The target was the USG-1 protein homolog (usg) of Azotobacter vinelandii.

Target sequence: MSPAIDIAIVGATGTVGAAIVEILEERDFPVGQLHLLASPASAGKSVSFKGRNLRVKSIEAFDFAQVRLVFFAAGQAVTRQYASQARAAGCMLVDLSGALPLQQAPRVVAEVNPQVLEKLEAPCQVTSPASQVVALALALAPLRPLVRWRHLGVTACLPVSSLGREGVAELARQTTELLNGRPPKPRFFDRQIAFNLLGRVGDSDTAGHTGLERRLVEESRQVLDAPELKISVTCLMAPVFFGDSLSLAVQASQAIDPSAVRAALERAPGLELIEPDDCPTVIGDAVGQDVAYVGRVRTGVDDACELDLWIASDNVRKGSALNAVQLAELLIKQGR

Starting minibinder sequence: SEDELMELIYRFVRIWFIAFRLMRQGDKEGAIKKLEEAKKIFEEIKRLDPSNPEIKELVKKIDELIEEVKRGDPNALEKVEELLTELFEIFKELMES

Co-folded model of the target and the binder:
């Protein structure tokens, strides 16, 4: 039984931060003092934890020497602004924003590359990767020993909740406006998202890639321990409230045995294989669950060296908050 | 506030789809737990506009729905779907005021 640990959650009033609070309670994480931190505008709000109401504090006045573990569940700017202070105070950091460099705070998926945590120098810094990387790594890591990969193609269909509560509210509003026969007025998105697909999430750089697309490439290589793997990514925004849906296309050097692939997926931790002849969905399967779901496992139409599959995963729970809490559990178990 | 309302809608939409799935799967105990969580959210929404008769009626309807799920009422699933629609209409009204 691990001793209690004093914890700070930065971004505690946001969508992922709130999910971390819920998961810490659900898993009976050995929480000592729990400090909920947010911007000054959010300070003073009340959050329930184990039957008690905790007040949200402003991060600006917080002394990180009070805690041993910090979750950074706010945006990248907040992590950049406060991570050095927390580290200087001796805190272990679990960042969910991706703001810290890959070498400084490696990306870890609990079921895929937990051994990376054993090599970290105290005070440890680790990143829970983008939710789409958590999902694809759960499905692809078991397959790494079976085939030699040449290329990975990823199409990621992101839910509006990936942009926080404002994205959810806007999809709800636009849907209602359209169903009542009124023209939708985009407020958070620059155009209609209800009954539409937006083929780009965020701004493109001069080479045409978004920051998120580059993030998925870099994080996937690190988590899969495949620094030379060529990866093509398209992220689109779907008119879906919750859950990442991913189409994956793996190109291998040799013909792929689908039976061996299915056997590996059936045994894979953190993953559930949906068969026969079904396709996982975010609403029907993944949302609220502790595993990612994979299905539609098949070789290419005319290419036995191609493997295609579909993943559904909860972007807020398994893809974000749960993986982060699992990393913290592993760090505590190691006596860190 | 508008931020508080958006947070409550986010939480409701998430819980609602989980509850709906649990009911379709026959997990009555899980569904009741999620409906109880949704009720707490409705009580918080009620505080934002305490005189609104639509919100007051909605809170009453979720209490009734929880009891119907406990009894195994075959019509409970349809009523879950109706509550989501009612909440979106209330959300629209609150954002306009």
């Amino acid at each position: 039984m691990s001793p209690a640990i004093d914890i700070a959650i930065v971004g505690a009033t946001g969508t992922v931060g709130a999910a971390i609070v819920e998961i810490l309670e659900e898993r009976d994480f050995p929480v000592g003092q729990l400090h909920l931190l947010a911007s000054p505008a959010s300070a003073g709000k009340s959050v329930s934890f184990k039957g008690r109401n905790l007040r949200v504090k402003s991060i600006e006045a917080f002394d990180f020497a009070q805690v041993r573990l910090v979750f950074f569940a706010a945006g990248q700017a907040v992590t950049r602004q406060y991570a050095s202070q927390a580290r200087a105070a001796g805190c272990m950091l679990v960042d969910l924003s991706g703001a810290l460099p890959l070498q400084q705070a490696p990306r870890v998926v609990a079921e895929v590359n937990p051994q990376v945590l054993e090599k970290l120098e105290a005070p440890c810094q680790v990143t829970s990767p983008a939710s789409q990387v958590v999902a694809l790594a759960l499905a692809l890591a078991p397959l790494r020993p079976l085939v030699r990969w040449r290329h990975l193609g990823v199409t990621a269909c992101l839910p509006v909740s990936s942009l926080g509560r404002e994205g959810v509210a806007e999809l709800a509003r636009q849907t209602t406006e359209l169903l009542n026969g009124r023209p939708p007025k985009p407020r958070f998105f620059d155009r209609q998202i209800a009954f539409n697909l937006l083929g780009r999430v965020g701004d493109s750089d001069t080479a045409g890639h978004t920051g998120l697309e580059r993030r998925l490439v870099e994080e996937s290589r690190q988590v899969l321990d495949a620094p030379e793997l060529k990866i093509s990514v398209t992220c689109l925004m779907a008119p879906v409230f919750f859950g990442d849906s991913l189409s994956l296309a793996v190109q291998a050097s040799q013909a792929i045995d689908p039976s061996a692939v299915r056997a590996a997926l059936e045994r894979a931790p953190g993953l559930e294989l949906i068969e026969p002849d079904d396709c996982p969905t975010v609403i029907g399967d993944a949302v609220g669950q502790d595993v990612a779901y994979v299905g539609r496992v098949r070789t290419g139409v005319d290419d036995a060296c191609e493997l295609d599959l579909w993943i559904a995963s909860d972007n807020v729970r398994k893809g974000s908050a749960l993986n982060a809490v699992q990393l913290a559990e592993l760090l505590i178990k190691q006596g860190r | 506030s508008e931020d508080e309302l958006m947070e409550l809608i986010y939480r409701f939409v998430r819980i609602w789809f989980i509850a709906f799935r649990l009911m379709r799967q026959g997990d009555k105990e899980g569904a009741i737990k999620k409906l109880e969580e949704a009720k707490k959210i409705f009580e918080e929404i009620k505080r934002l506009d305490p005189s609104n008769p639509e919100i007051k009626e909605l809170v009453k309807k979720i209490d009734e729905l929880i009891e119907e799920v406990k009894r195994g009422d075959p019509n409970a699933l349809e009523k879950v779907e109706e509550l989501l629609t009612e909440l979106f209409e209330i959300f629209k009204e609150l954002m306009e005021s």

All structures and outcomes described here were computed, not measured, and real binding may differ.

## Candidate 1: V13A

Binding to the target, given V13A, was predicted to drop. Val13, in the binder's first helix, had rested against the target's Phe241 and Phe242. With alanine, the binder could not be placed reliably, perhaps because a lone methyl group was too small to cover these aromatic rings. The starting sequence remained the working design.

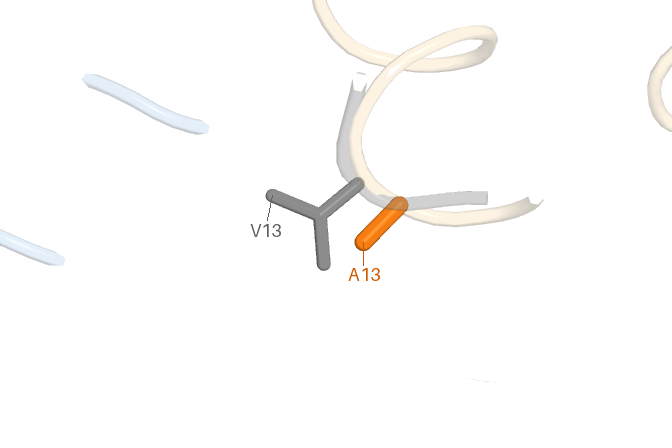
V13A, with the old binder overlaid on the new pose, the old side chain gray and the new one orange; target residues, otherwise blue, were too distant to draw. These views use one predicted model apiece and draw its polar contacts as dashes; the description keeps to bonds found in a majority of the models.

## Candidate 2: I18Y

With I18Y made, binding was expected to be poorer. Ile18, also in the binder's first helix, had lain against a target loop at Val287 and Gly288. The tyrosine variant gave no dependable complex, so crowding by the larger ring was only a possible explanation. Isoleucine was kept.

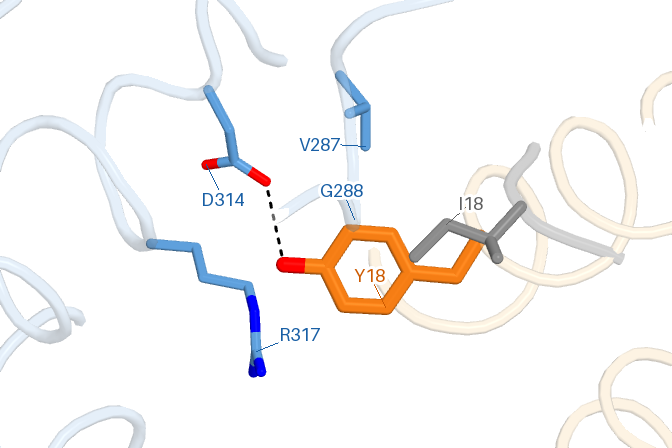
I18Y beside target residues Val287, Gly288, Asp314 and Arg317.

## Candidate 3: V13F

When V13F was introduced, modelled binding stayed about the same. Phenylalanine kept valine's contact with target Phe242 but exchanged Phe241 for Ala172. Elsewhere, binder Phe17, Arg21 and Phe88 gained contacts while Met6 and Arg14 lost some. These shifts may have cancelled out, and the mutation was not adopted.

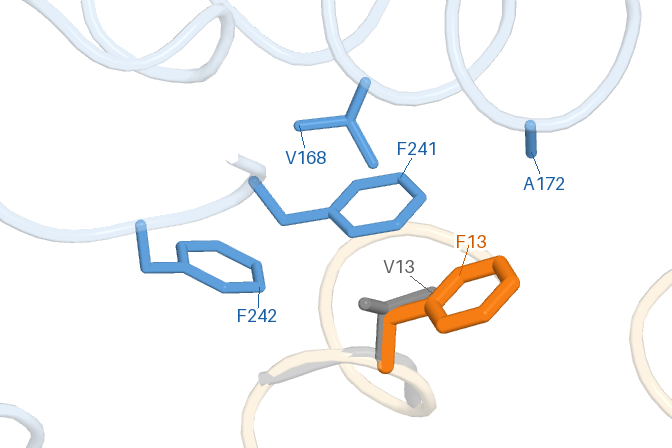
V13F among target residues Val168, Ala172, Phe241 and Phe242.

## Candidate 4: V13L

Against the working design, V13L won on predicted binding. Leucine, like valine, touched both Phe241 and Phe242 of the target. Binder Phe17 now also reached Phe242, Arg21 met target Asp285, and Phe88 formed a backbone hydrogen bond with target Thr176, although Glu96 lost its salt bridge to target Arg182. Leucine plausibly filled the space better than alanine or valine, without shifting away from Phe241 as phenylalanine had. V13L was carried forward.

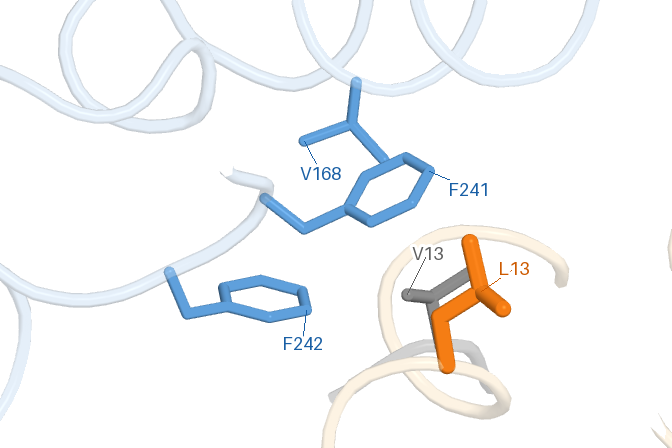
V13L with target residues Val168, Phe241 and Phe242.

## Candidate 5: I18S

Given I18S, computed binding fell. Serine only grazed target Val287 and Gly288, where isoleucine had packed, and new contacts elsewhere, including a hydrogen bond from binder Arg21 to target Gln289, did not compensate. Together with the tyrosine result, this suggested that the loop suited a medium-sized nonpolar side chain. Ile18 stayed in the binder.

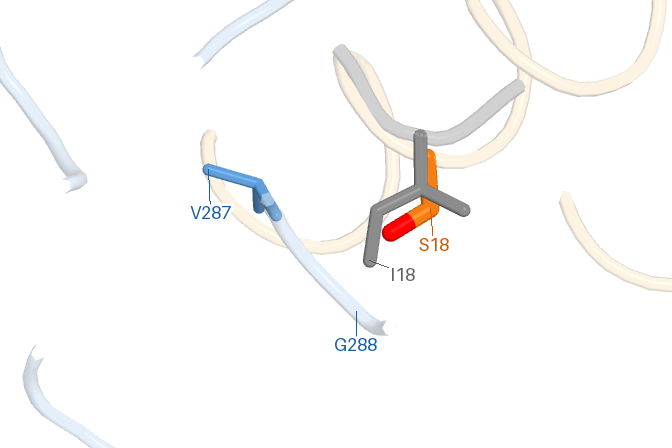
I18S opposite target residues Val287 and Gly288.

## Candidate 6: E7M

Once E7M was made, binding was expected to be far better. Glu7, in the binder's first helix, had leaned on target Arg165. Methionine preserved that contact and added target Thr15, while binder Asp3 gained salt bridges to target Lys45 and Arg165. The benefit may have come both from added packing and from removing a negative charge that competed with Asp3. E7M joined V13L in the working design.

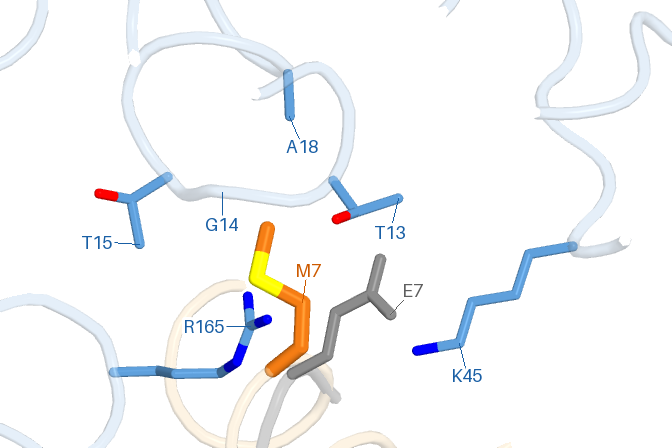
E7M and nearby target residues, including Thr15, Lys45 and Arg165.

## Candidate 7: F88H

Introducing F88H was predicted to weaken binding greatly. Phe88, in the binder's fourth helix, had covered target Ala172 and Phe241. No trustworthy arrangement of the two proteins emerged with histidine, whose smaller, more polar ring was probably a poor match for this hydrophobic patch. The mutation was discarded.

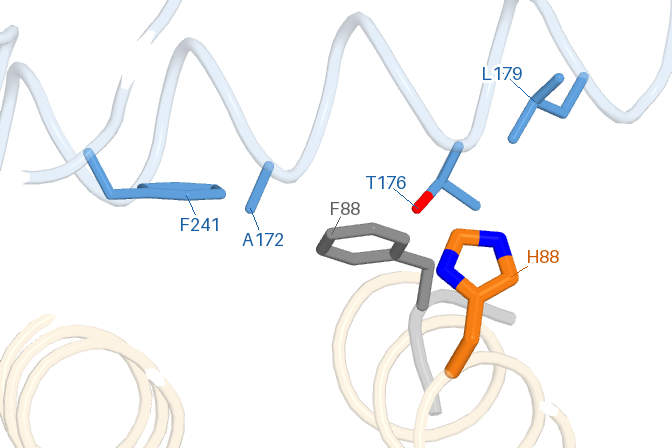
F88H with target residues Ala172, Thr176, Leu179 and Phe241.

## Candidate 8: D3E

Compared with the working design, D3E lost on modelled binding. Asp3, near the start of the binder's first helix, had paired with target Lys45 and Arg165. Glutamate carried the same charge but only brushed those residues and Ser42, and binder Tyr10 also lost contact with Arg165. The extra methylene group apparently put the carboxylate out of position. Aspartate was retained.

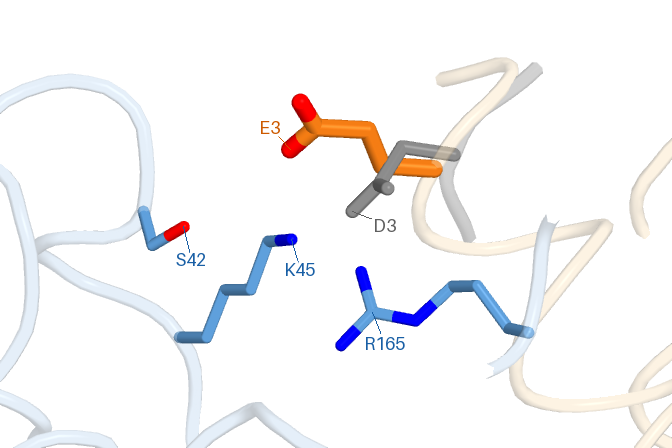
D3E near target residues Ser42, Lys45 and Arg165.

## Candidate 9: R21Q

Predicted binding dropped sharply with R21Q. From the binder's first helix, Arg21 had stretched along target Gly284, Asp285 and Gln289 and hydrogen-bonded to the backbone of Val287. The glutamine variant had no reliable placement. Shorter and uncharged, glutamine presumably could not reproduce that hold on the loop, and arginine was kept.

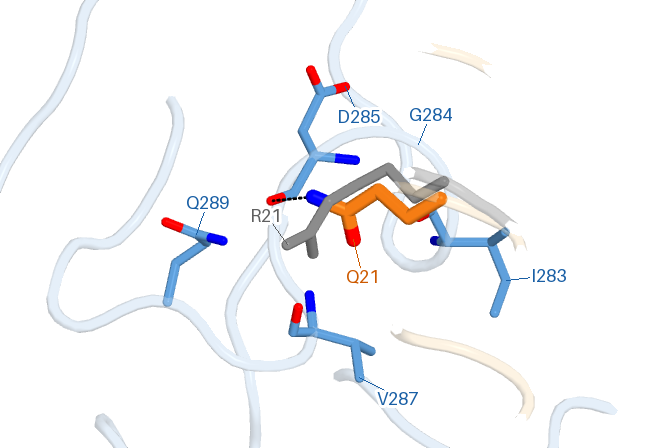
R21Q alongside target residues Ile283, Gly284, Asp285, Val287 and Gln289.

## Candidate 10: Y10W

With Y10W made, binding was expected to be much poorer. Tyr10, in the binder's first helix, had nestled among target Thr15, Arg165, Val168 and Phe242. Tryptophan may have been too bulky for this space, although the resulting complex was too uncertain to establish a clash. The working design was unchanged.

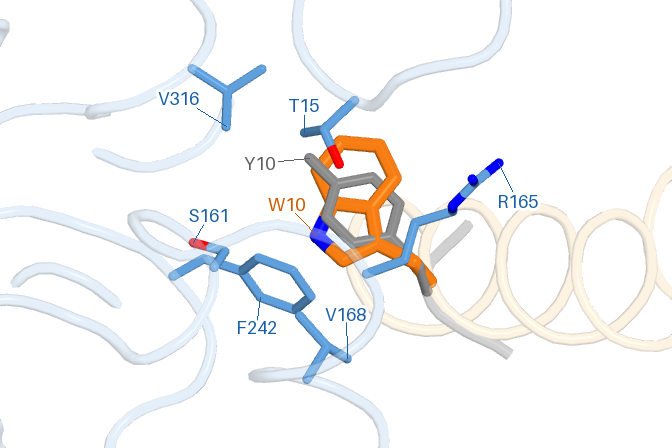
Y10W amid target residues including Thr15, Arg165, Val168 and Phe242.

## Candidate 11: K92Y

When K92Y was introduced, computed binding improved. Lys92, in the binder's fourth helix, had touched only target Thr176. Tyrosine also reached Arg173, Glu177 and Arg182, and binder Glu96 gained a salt bridge to target Arg173. The broad ring likely gave these long, charged target side chains a surface to lie against. K92Y was carried forward with V13L and E7M.

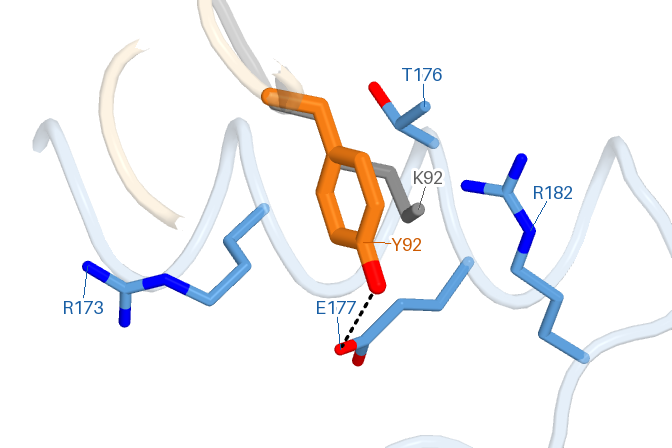
K92Y facing target residues Arg173, Thr176, Glu177 and Arg182.

## Candidate 12: Q25L

Against the working design, Q25L roughly tied on predicted binding. Gln25, at the end of the binder's first helix, had scarcely reached target Gly284, and leucine made no consistent contact. The position seemed too peripheral for this exchange to matter, and glutamine stayed.

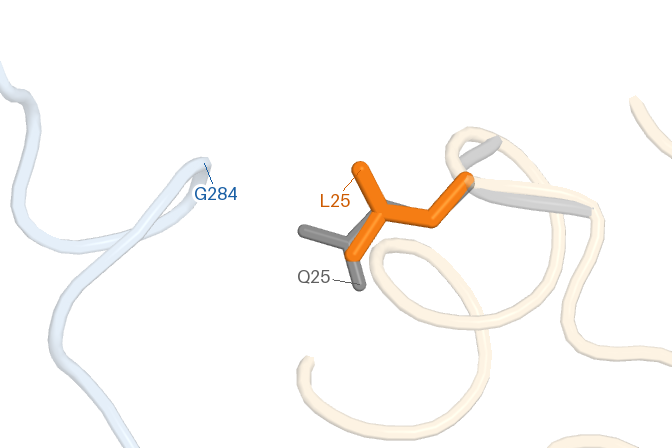
Q25L with target residue Gly284.

## Candidate 13: M7Q

Binding, given M7Q, was predicted to dip slightly. Glutamine still lay against target Arg165, but replaced methionine's packing against Thr15 with a hydrogen bond to the backbone of target Thr13. Binder Glu96 also lost a salt bridge to target Arg187. The small penalty suggested that avoiding glutamate's charge mattered most here, with methionine's nonpolar contact adding a little. Methionine was retained.

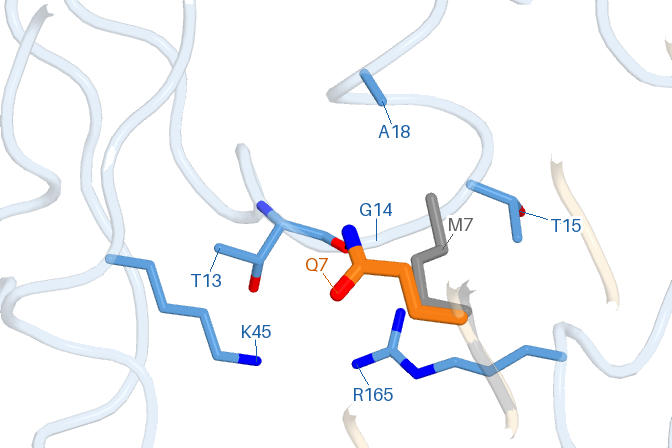
M7Q and neighboring target residues, including Thr13, Thr15 and Arg165.

## Candidate 14: Y92R

After Y92R was made, modelled binding was poorer. Arginine, like the earlier lysine, touched only target Thr176, giving up Arg173, Glu177 and Arg182. The binder also lost Glu89's hydrogen bond to target Asn180, Met95's contact with target Ala169 and Glu96's salt bridge to target Arg173. A flexible, positive side chain probably suited this arginine-bearing surface less well than a neutral ring. Tyrosine was kept.

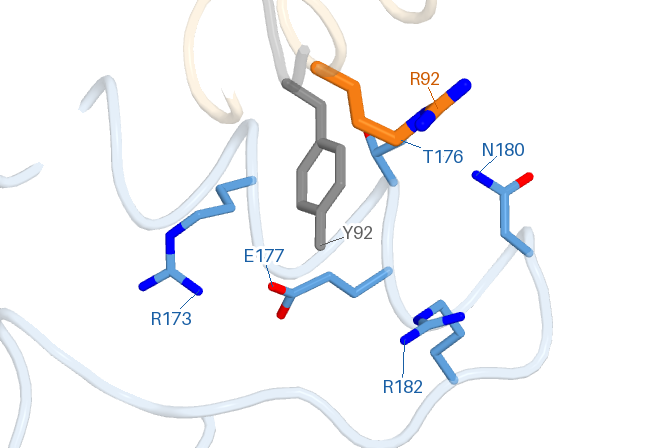
Y92R with target residues Arg173, Thr176, Glu177, Asn180 and Arg182.

## The resulting design

The best design combined E7M, V13L and K92Y. Its complex was modelled with confidence, and its predicted binding was far better than that of the start.

Final sequence: SEDELMMLIYRFLRIWFIAFRLMRQGDKEGAIKKLEEAKKIFEEIKRLDPSNPEIKELVKKIDELIEEVKRGDPNALEKVEELLTELFEIFYELMES

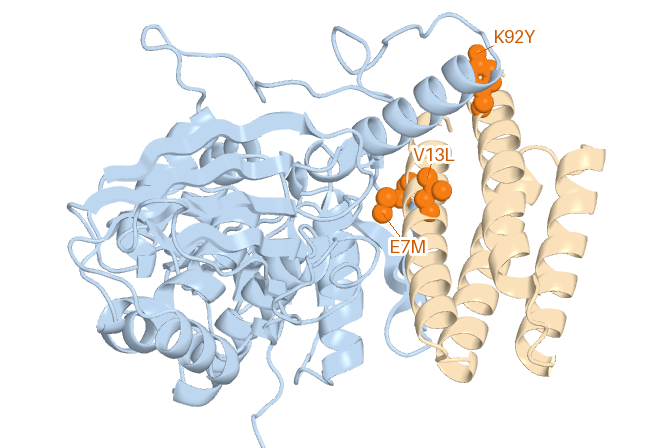
The whole final complex, with the target pale blue, the binder pale orange and side chains differing from the start as orange spheres.

The predictions favored a binder that covered the target's Phe241 and Phe242 with closely fitted aromatic and aliphatic side chains: Tyr10, Leu13, Phe17 and Phe88. Along the target loop from Ile283 to Gln289, they favored a medium-sized hydrophobe at binder position 18 and arginine's reach and hydrogen bonding at 21. Near target Lys45 and Arg165, the preferred pairing was a short acid at binder position 3 with an uncharged residue, ideally methionine, at 7. Around target Thr176, tyrosine served best at binder position 92. Binder Arg14 and Glu96 supplied further salt bridges but were never varied.

The same predictions argued against shrinking binder position 13, enlarging 10 or 18, placing more polar residues at 18 or 88, lengthening the acid at 3 and exchanging Arg21 for glutamine. They also disfavored a negative charge at 7 and a positive one at 92.